Side-chain swaps in a minibinder against dimethyladenosine transferase

The target was dimethyladenosine transferase from Actinomycetota.

Target sequence: MASPNTKSSAKTARNRSATTTVAAPPATVFAIVADPRQHSRIDGSGTVRDAVSGPDRLELGSRFGMSMKMGAPYRISNKVVEFETDRLIAWRHAGLHRWRYELTPTADGGTEVTETWDLSHYPAPGRALLSGLFGDKTQKAIEATLVKLKAAAEADAAR

Starting binder sequence: MTEKQKKLIAEIEELLKKLKEELAPLGVAVYYPQEPELEGGLADIDVFPYMIPKKGKLSPENKEKVVKKYEEFFEELGKIFEKYRQ

All structures and binding changes described here were predicted by computation, not observed in experiments.

When Met51Phe was applied to the starting binder, the first reference, predicted binding weakened sharply. Met51, on the second strand, had only grazed target Gly126, Leu129, Leu133 and Phe134. The candidate could not be placed reliably, perhaps because a rigid ring did not fit where flexible methionine had.

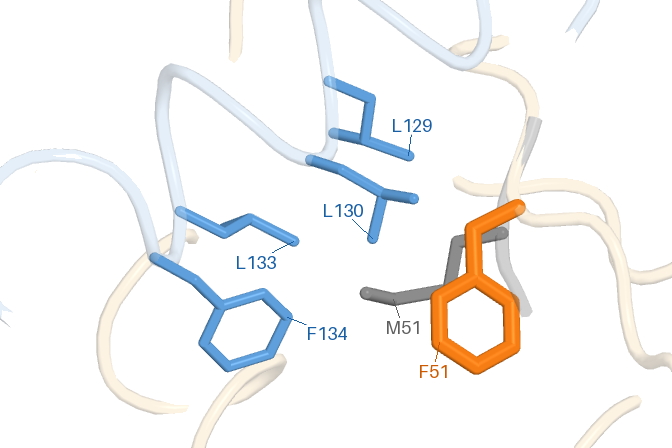
Met51Phe near target Leu129, Leu133 and Phe134, with the old side chain gray, the new one orange and target residues blue. Throughout, dashed lines are the polar contacts of just the one model drawn; the text goes by what most predictions agree on, which may be fewer bonds.

Under Ala43Tyr, Asp44Thr, Asp46Gln and Phe48His, computed affinity went down. On the binder's second strand, Asp46 had hydrogen-bonded to target Ser77, His93 and Ala94, while Phe48 lay against the target's His93 to His97 loop. Disturbing that pair may have hurt, but no dependable pose emerged.

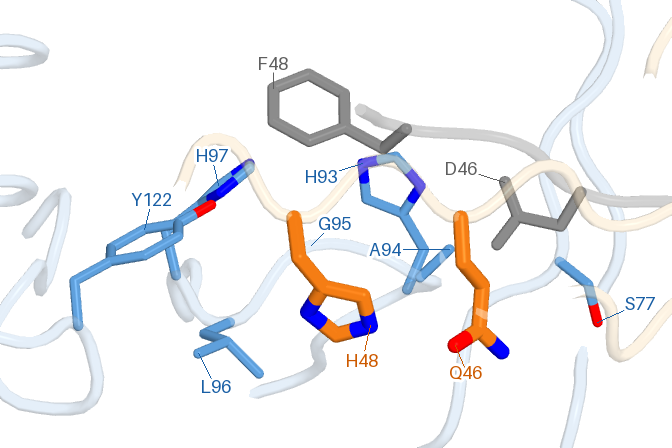
Asp46Gln and Phe48His overlaid on the reference pose, near target Ser77, His93 and Ala94.

With Asp46Leu, Phe48Asn, Val66Leu and Glu71Leu, the binder was predicted to hold far more loosely, and its placement was uncertain. Leucine could not supply Asp46's side-chain hydrogen bonds, and asparagine lacked Phe48's broad surface, though the two helix swaps may also have contributed.

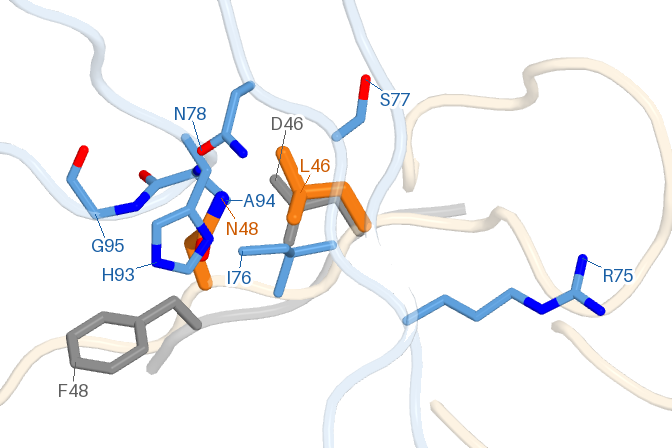
Phe48Asn and Asp46Leu overlaid on the reference pose, near target Ser77, His93 and Ala94.

When Ile52Leu was applied, modelled binding stayed about the same, and the reference was kept. Both isomers rested against target Pro123. Elsewhere, binder Glu39 gained a salt bridge to target Arg63 while binder Asp46 lost target Ile76 and Ser77, possibly an even trade.

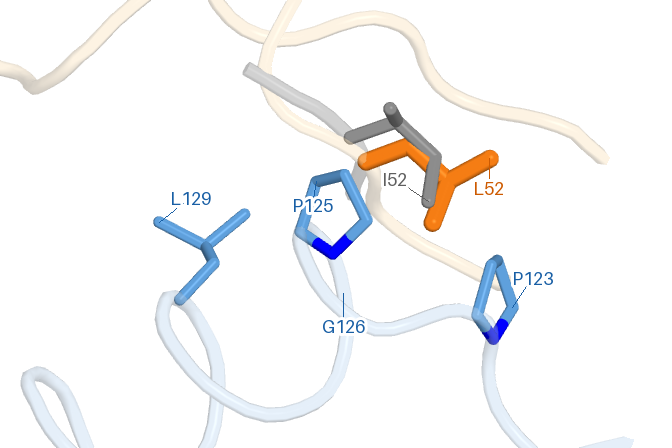
Ile52Leu beside target Pro123 and Pro125.

Under Glu39Gln, Asp44Gln, Val67Leu and Leu77Trp, predicted affinity fell. On the binder's second helix, Val67 had met target Leu133 and Phe134, and Leu77 had met target Tyr74. Added bulk there or lost loop charge could have mattered, but there was no trustworthy pose to consult.

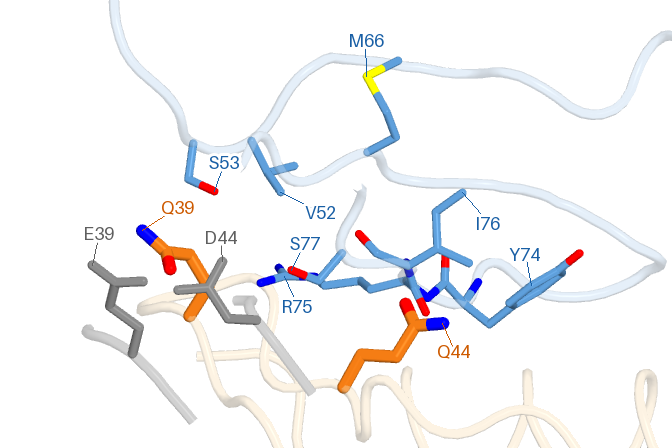
Asp44Gln and Glu39Gln overlaid on the reference pose, near target Arg75 and Ser77.

With Glu75Gln and Glu82Gln, the binder was predicted to hold more tightly, and this candidate became the reference. Binder Gln75 settled against target Met70, which glutamate had only brushed, and position 82 stayed on target Pro73. Neutral amides plausibly suited these nonpolar neighbours better than charges did.

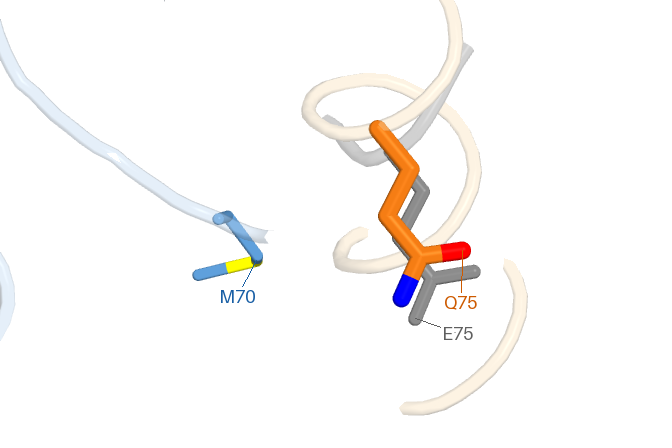
Glu75Gln beside target Met70.

When Val28Trp, Asp46Ser, Gln75Lys and Leu77Glu were applied, computed binding weakened greatly, leaving no credible pose. The swaps added bulk by target Leu129, replaced the aspartate bonded to target Ala94, and put charges where the helix had met target Met70 and Tyr74. Any of these could have been costly.

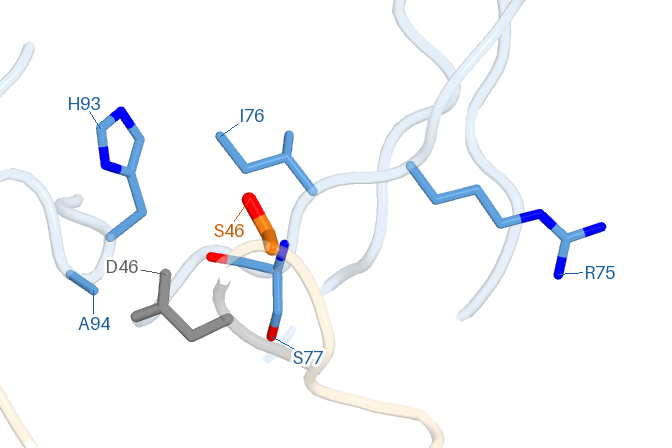
Asp46Ser overlaid on the reference pose, near target Ser77, His93 and Ala94.

Under Ala43Gly, Asp46Ala, Lys63Ile and Arg85His, expected affinity dropped steeply. Binder Ala43 had touched target Val52, and binder Lys63 had lain along target Leu133. Alanine could not reproduce Asp46's hydrogen bond to the target backbone, a possible cause, although the new complex was too uncertain to interpret.

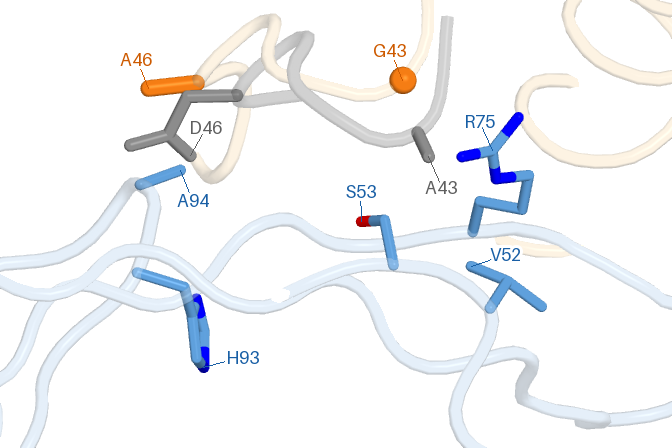
Asp46Ala and Ala43Gly near target Val52, His93 and Ala94.

With Ala43Val, Asp44Tyr, Met51Phe and Lys79Met, the modelled hold was far looser. Binder Tyr44 spread over target Val52, Arg75 and their neighbours, but Phe51 lost methionine's packing against target Leu133 and its backbone hydrogen bond to target Tyr122. Having done badly alone, Met51Phe was the likeliest cause.

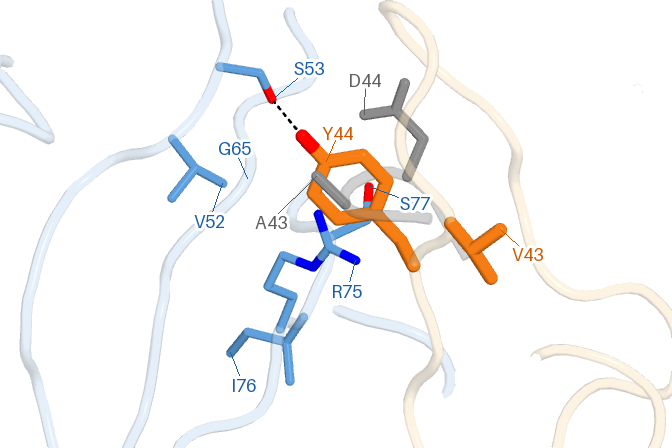
Asp44Tyr and Ala43Val near target Val52, Ser53 and Arg75.

When Tyr32Trp, Ala43Val, Phe48Tyr and Phe74Met were applied, predicted binding weakened. The binder shifted, leaving Trp32, Val43 and Tyr48 without lasting contacts, and its Met74 kept target Met70 but lost target Tyr74. The lost packing probably mattered, though no swap could be singled out.

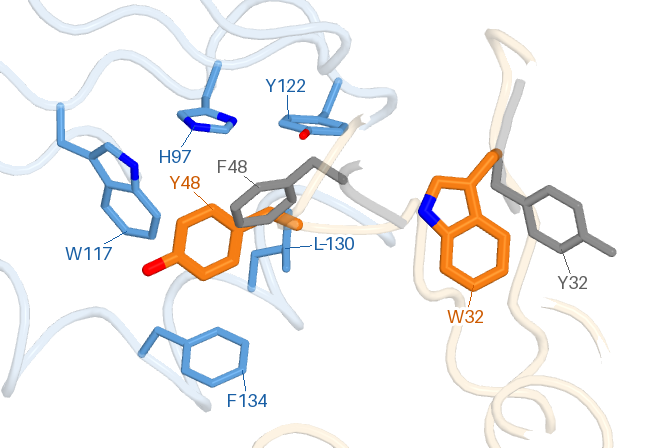
Phe48Tyr and Tyr32Trp near target His97 and Tyr122, with the old binder overlaid on the new pose.

Under Phe48Tyr, Tyr50Leu, Glu71Tyr and Phe74Ile, computed affinity went up, and all four were carried forward. In a shifted pose, binder Tyr48 lay along target Ala94 to Leu96, Leu50 met target Tyr122 and Pro123, and Ile74 kept target Tyr74. Binder Tyr71 reached both Met70 and Phe134 of the target, a nonpolar patch likely to suit a ring. Binder Asp44 and Asp46 traded their earlier hydrogen bonds for salt bridges to target Arg63 and Arg92, respectively. Phe48Tyr had also been in the previous candidate, so its contacts apparently depended on the accompanying swaps.

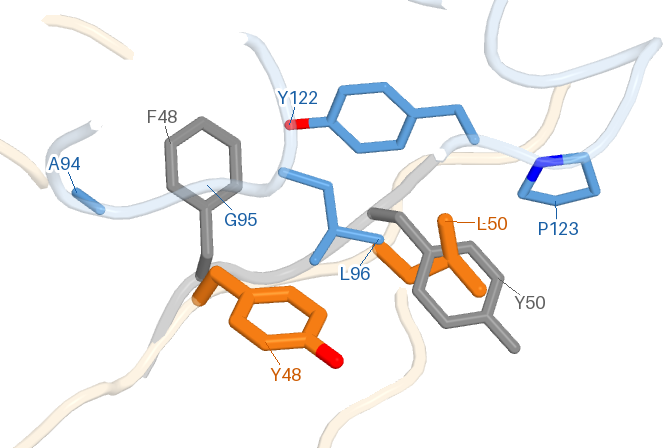
Phe48Tyr and Tyr50Leu near target Leu96 and Tyr122, with the old binder overlaid on the new pose.

With Val28Ile, Ala43Ser, Asp44Leu and Tyr70Asp, the binder was expected to hold far more loosely and had no settled placement. Leucine could not keep Asp44's salt bridge to target Arg63, and Tyr70Asp replaced a ring against target Phe134 with a charge, probably a poor match.

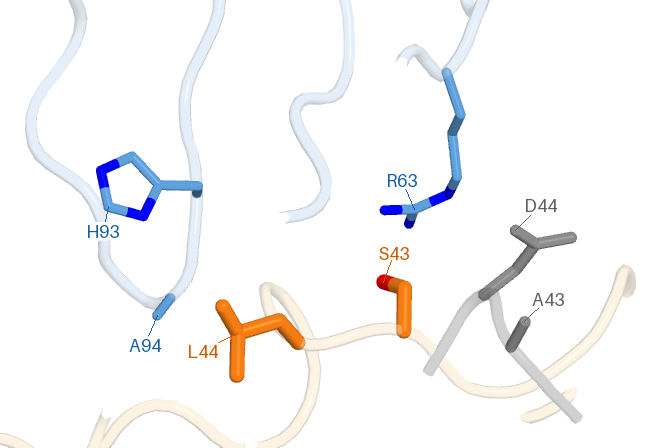
Asp44Leu and Ala43Ser overlaid on the reference pose, near target Arg63.

When Glu39Asp and Gln82Ala were applied, predicted binding was essentially unchanged, so the reference stood. The shorter acid kept the salt bridges to target Arg63 and Lys79. Binder Ala82 scarcely reached target Arg75, suggesting that glutamine's packing there was worth little.

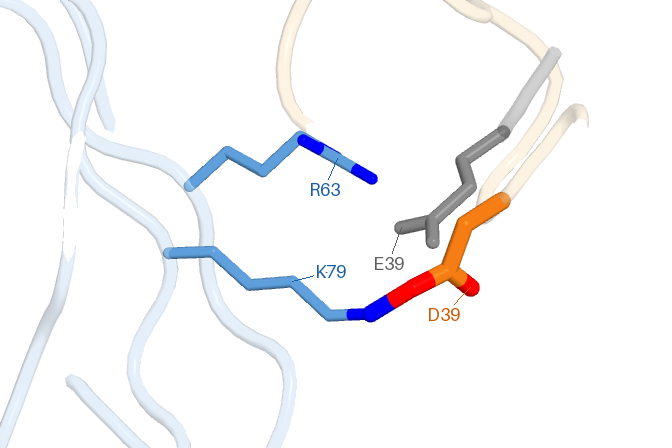
Glu39Asp beside target Arg63 and Lys79.

Under Tyr48Phe, Tyr71Glu, Ile74Gln and Gln75Glu, modelled affinity declined. Binder Phe48 still met the target loop around Ala94, but the three helix positions largely let go of target Met70, Tyr74 and Phe134, as might be expected of more polar side chains. The pose moved, and binder Asp44 and Asp46 lost their salt bridges to target Arg63 and Arg92.

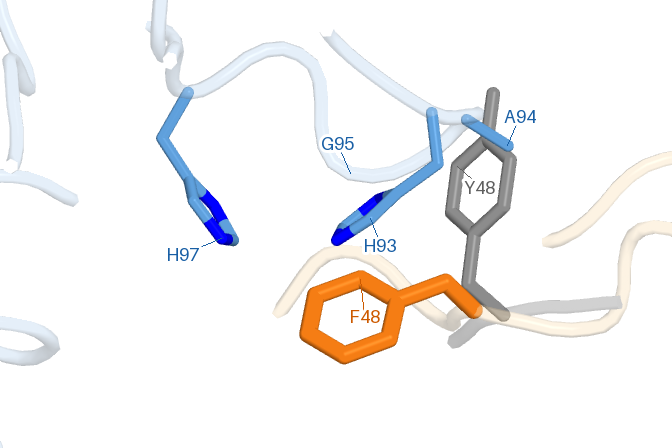
Tyr48Phe near target His93, Ala94 and His97, with the old binder overlaid on the new pose.

With Asp44Asn, Ile45Val, Tyr71Asn and Gln75Arg, the predicted hold was looser. Binder Asn71 fell short of target Phe134, Arg75 lost glutamine's hydrogen bond to the backbone of target Met70, and Asn44 touched target Arg63 without a salt bridge. This candidate could not separate those losses.

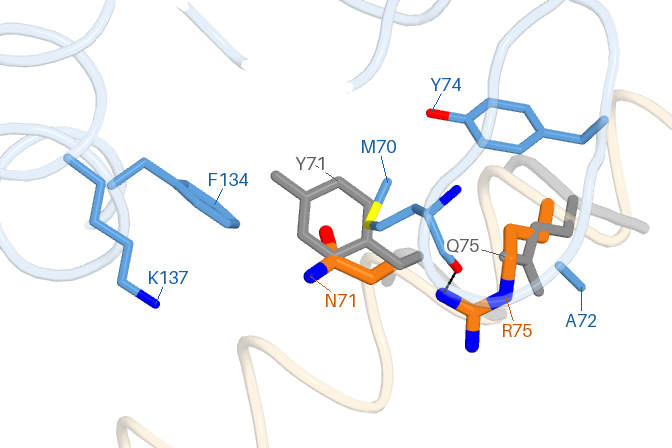
Gln75Arg and Tyr71Asn near target Met70, Tyr74 and Phe134.

When Pro33Lys, Asp44Asn, Ile52Val and Val66Thr were applied, computed binding strengthened, giving a new reference. Binder Val52 and Thr66 kept target Pro125 and Leu133, respectively, and Lys33 had no stable partner. Binder Asn44 hydrogen-bonded to target Arg63, while binder Glu37 gained a salt bridge there, perhaps replacing Asp44's. Binder Val47 and Tyr48 added hydrogen bonds to target Gly95 and Arg92. Since Asp44Asn was tolerated here, the previous decline more likely came from its companions.

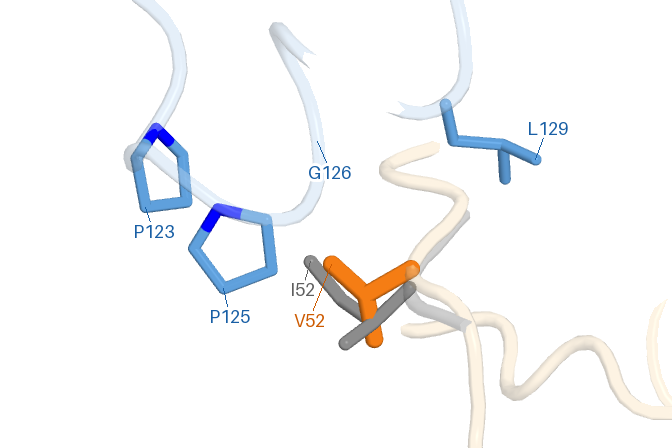
Ile52Val beside target Pro123 and Pro125.

Under Pro49Leu, predicted affinity rose, and the swap was kept. Proline had rested against target Ala94, whereas Leu49 formed a backbone-to-backbone hydrogen bond with it. Proline lacks an amide hydrogen and constrains a strand, so the benefit may have come more from the backbone than from leucine's side chain. Nearby, binder Val47 switched its hydrogen bond from target Gly95 to Arg92, and binder Tyr48 lost its own to that arginine.

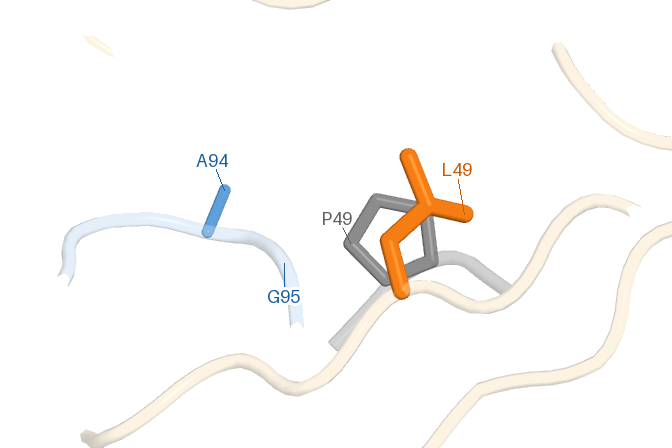
Pro49Leu beside target Ala94 and Gly95.

With Asn44Gln, Pro53Phe, Lys63Trp and Arg85Gln, the binder was modelled as holding far more loosely. Binder Pro53 had fitted against target Pro125 and Leu129, and binder Lys63 against target Leu133. Large rings may have crowded that helix, though no reliable pose was available to show it.

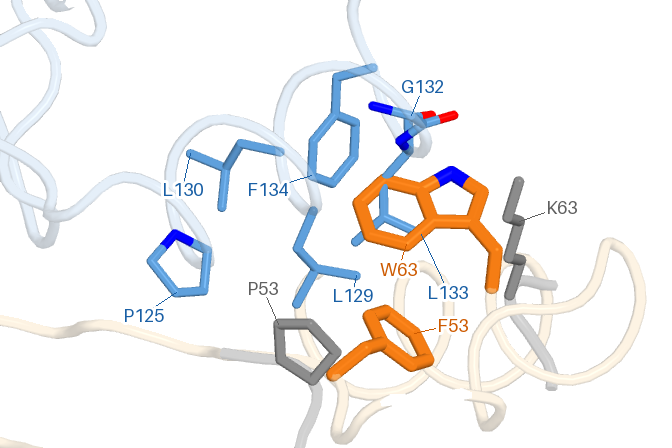
Lys63Trp and Pro53Phe overlaid on the reference pose, near target Pro125, Leu129 and Leu133.

The best design overall was the Pro49Leu candidate, which also carried Pro33Lys, Asp44Asn, Phe48Tyr, Tyr50Leu, Ile52Val, Val66Thr, Glu71Tyr, Phe74Ile, Glu75Gln and Glu82Gln. It was predicted to bind far better than the start, with a confidently modelled interface.

Final sequence: MTEKQKKLIAEIEELLKKLKEELAPLGVAVYYKQEPELEGGLANIDVYLLMVPKKGKLSPENKEKTVKKYYEFIQELGKIFQKYRQ

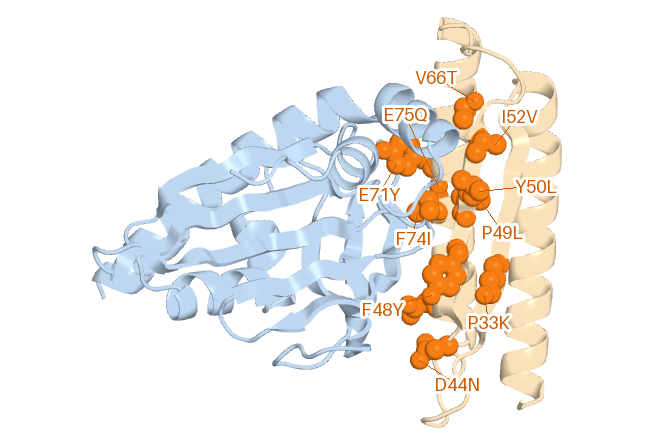
The final complex, with the target pale blue, the binder pale orange and side chains that differ from the start as orange spheres.

The predictions favored mostly uncharged packing against the target's nonpolar surface. Binder Val67, Tyr70 and Tyr71 together covered target Leu133, Phe134 and Met70, while binder Ile74 and neutral Gln75 met target Tyr74. Modest hydrophobic residues at binder positions 28, 50, 52 and 53 lined the target from Tyr122 to Leu129. On the polar side, the predictions favored acids at binder positions 37 and 46, facing the cluster of target Arg63, Lys79 and Arg92, and a backbone at binder position 49 free to bond with target Ala94.

The clearest thing to avoid was phenylalanine at binder position 51. The predictions also went against replacing binder Asp46, placing acids at 70, 71 or 75, and adding large rings at 28, 53, 63 or 77, although those swaps were only tested alongside others.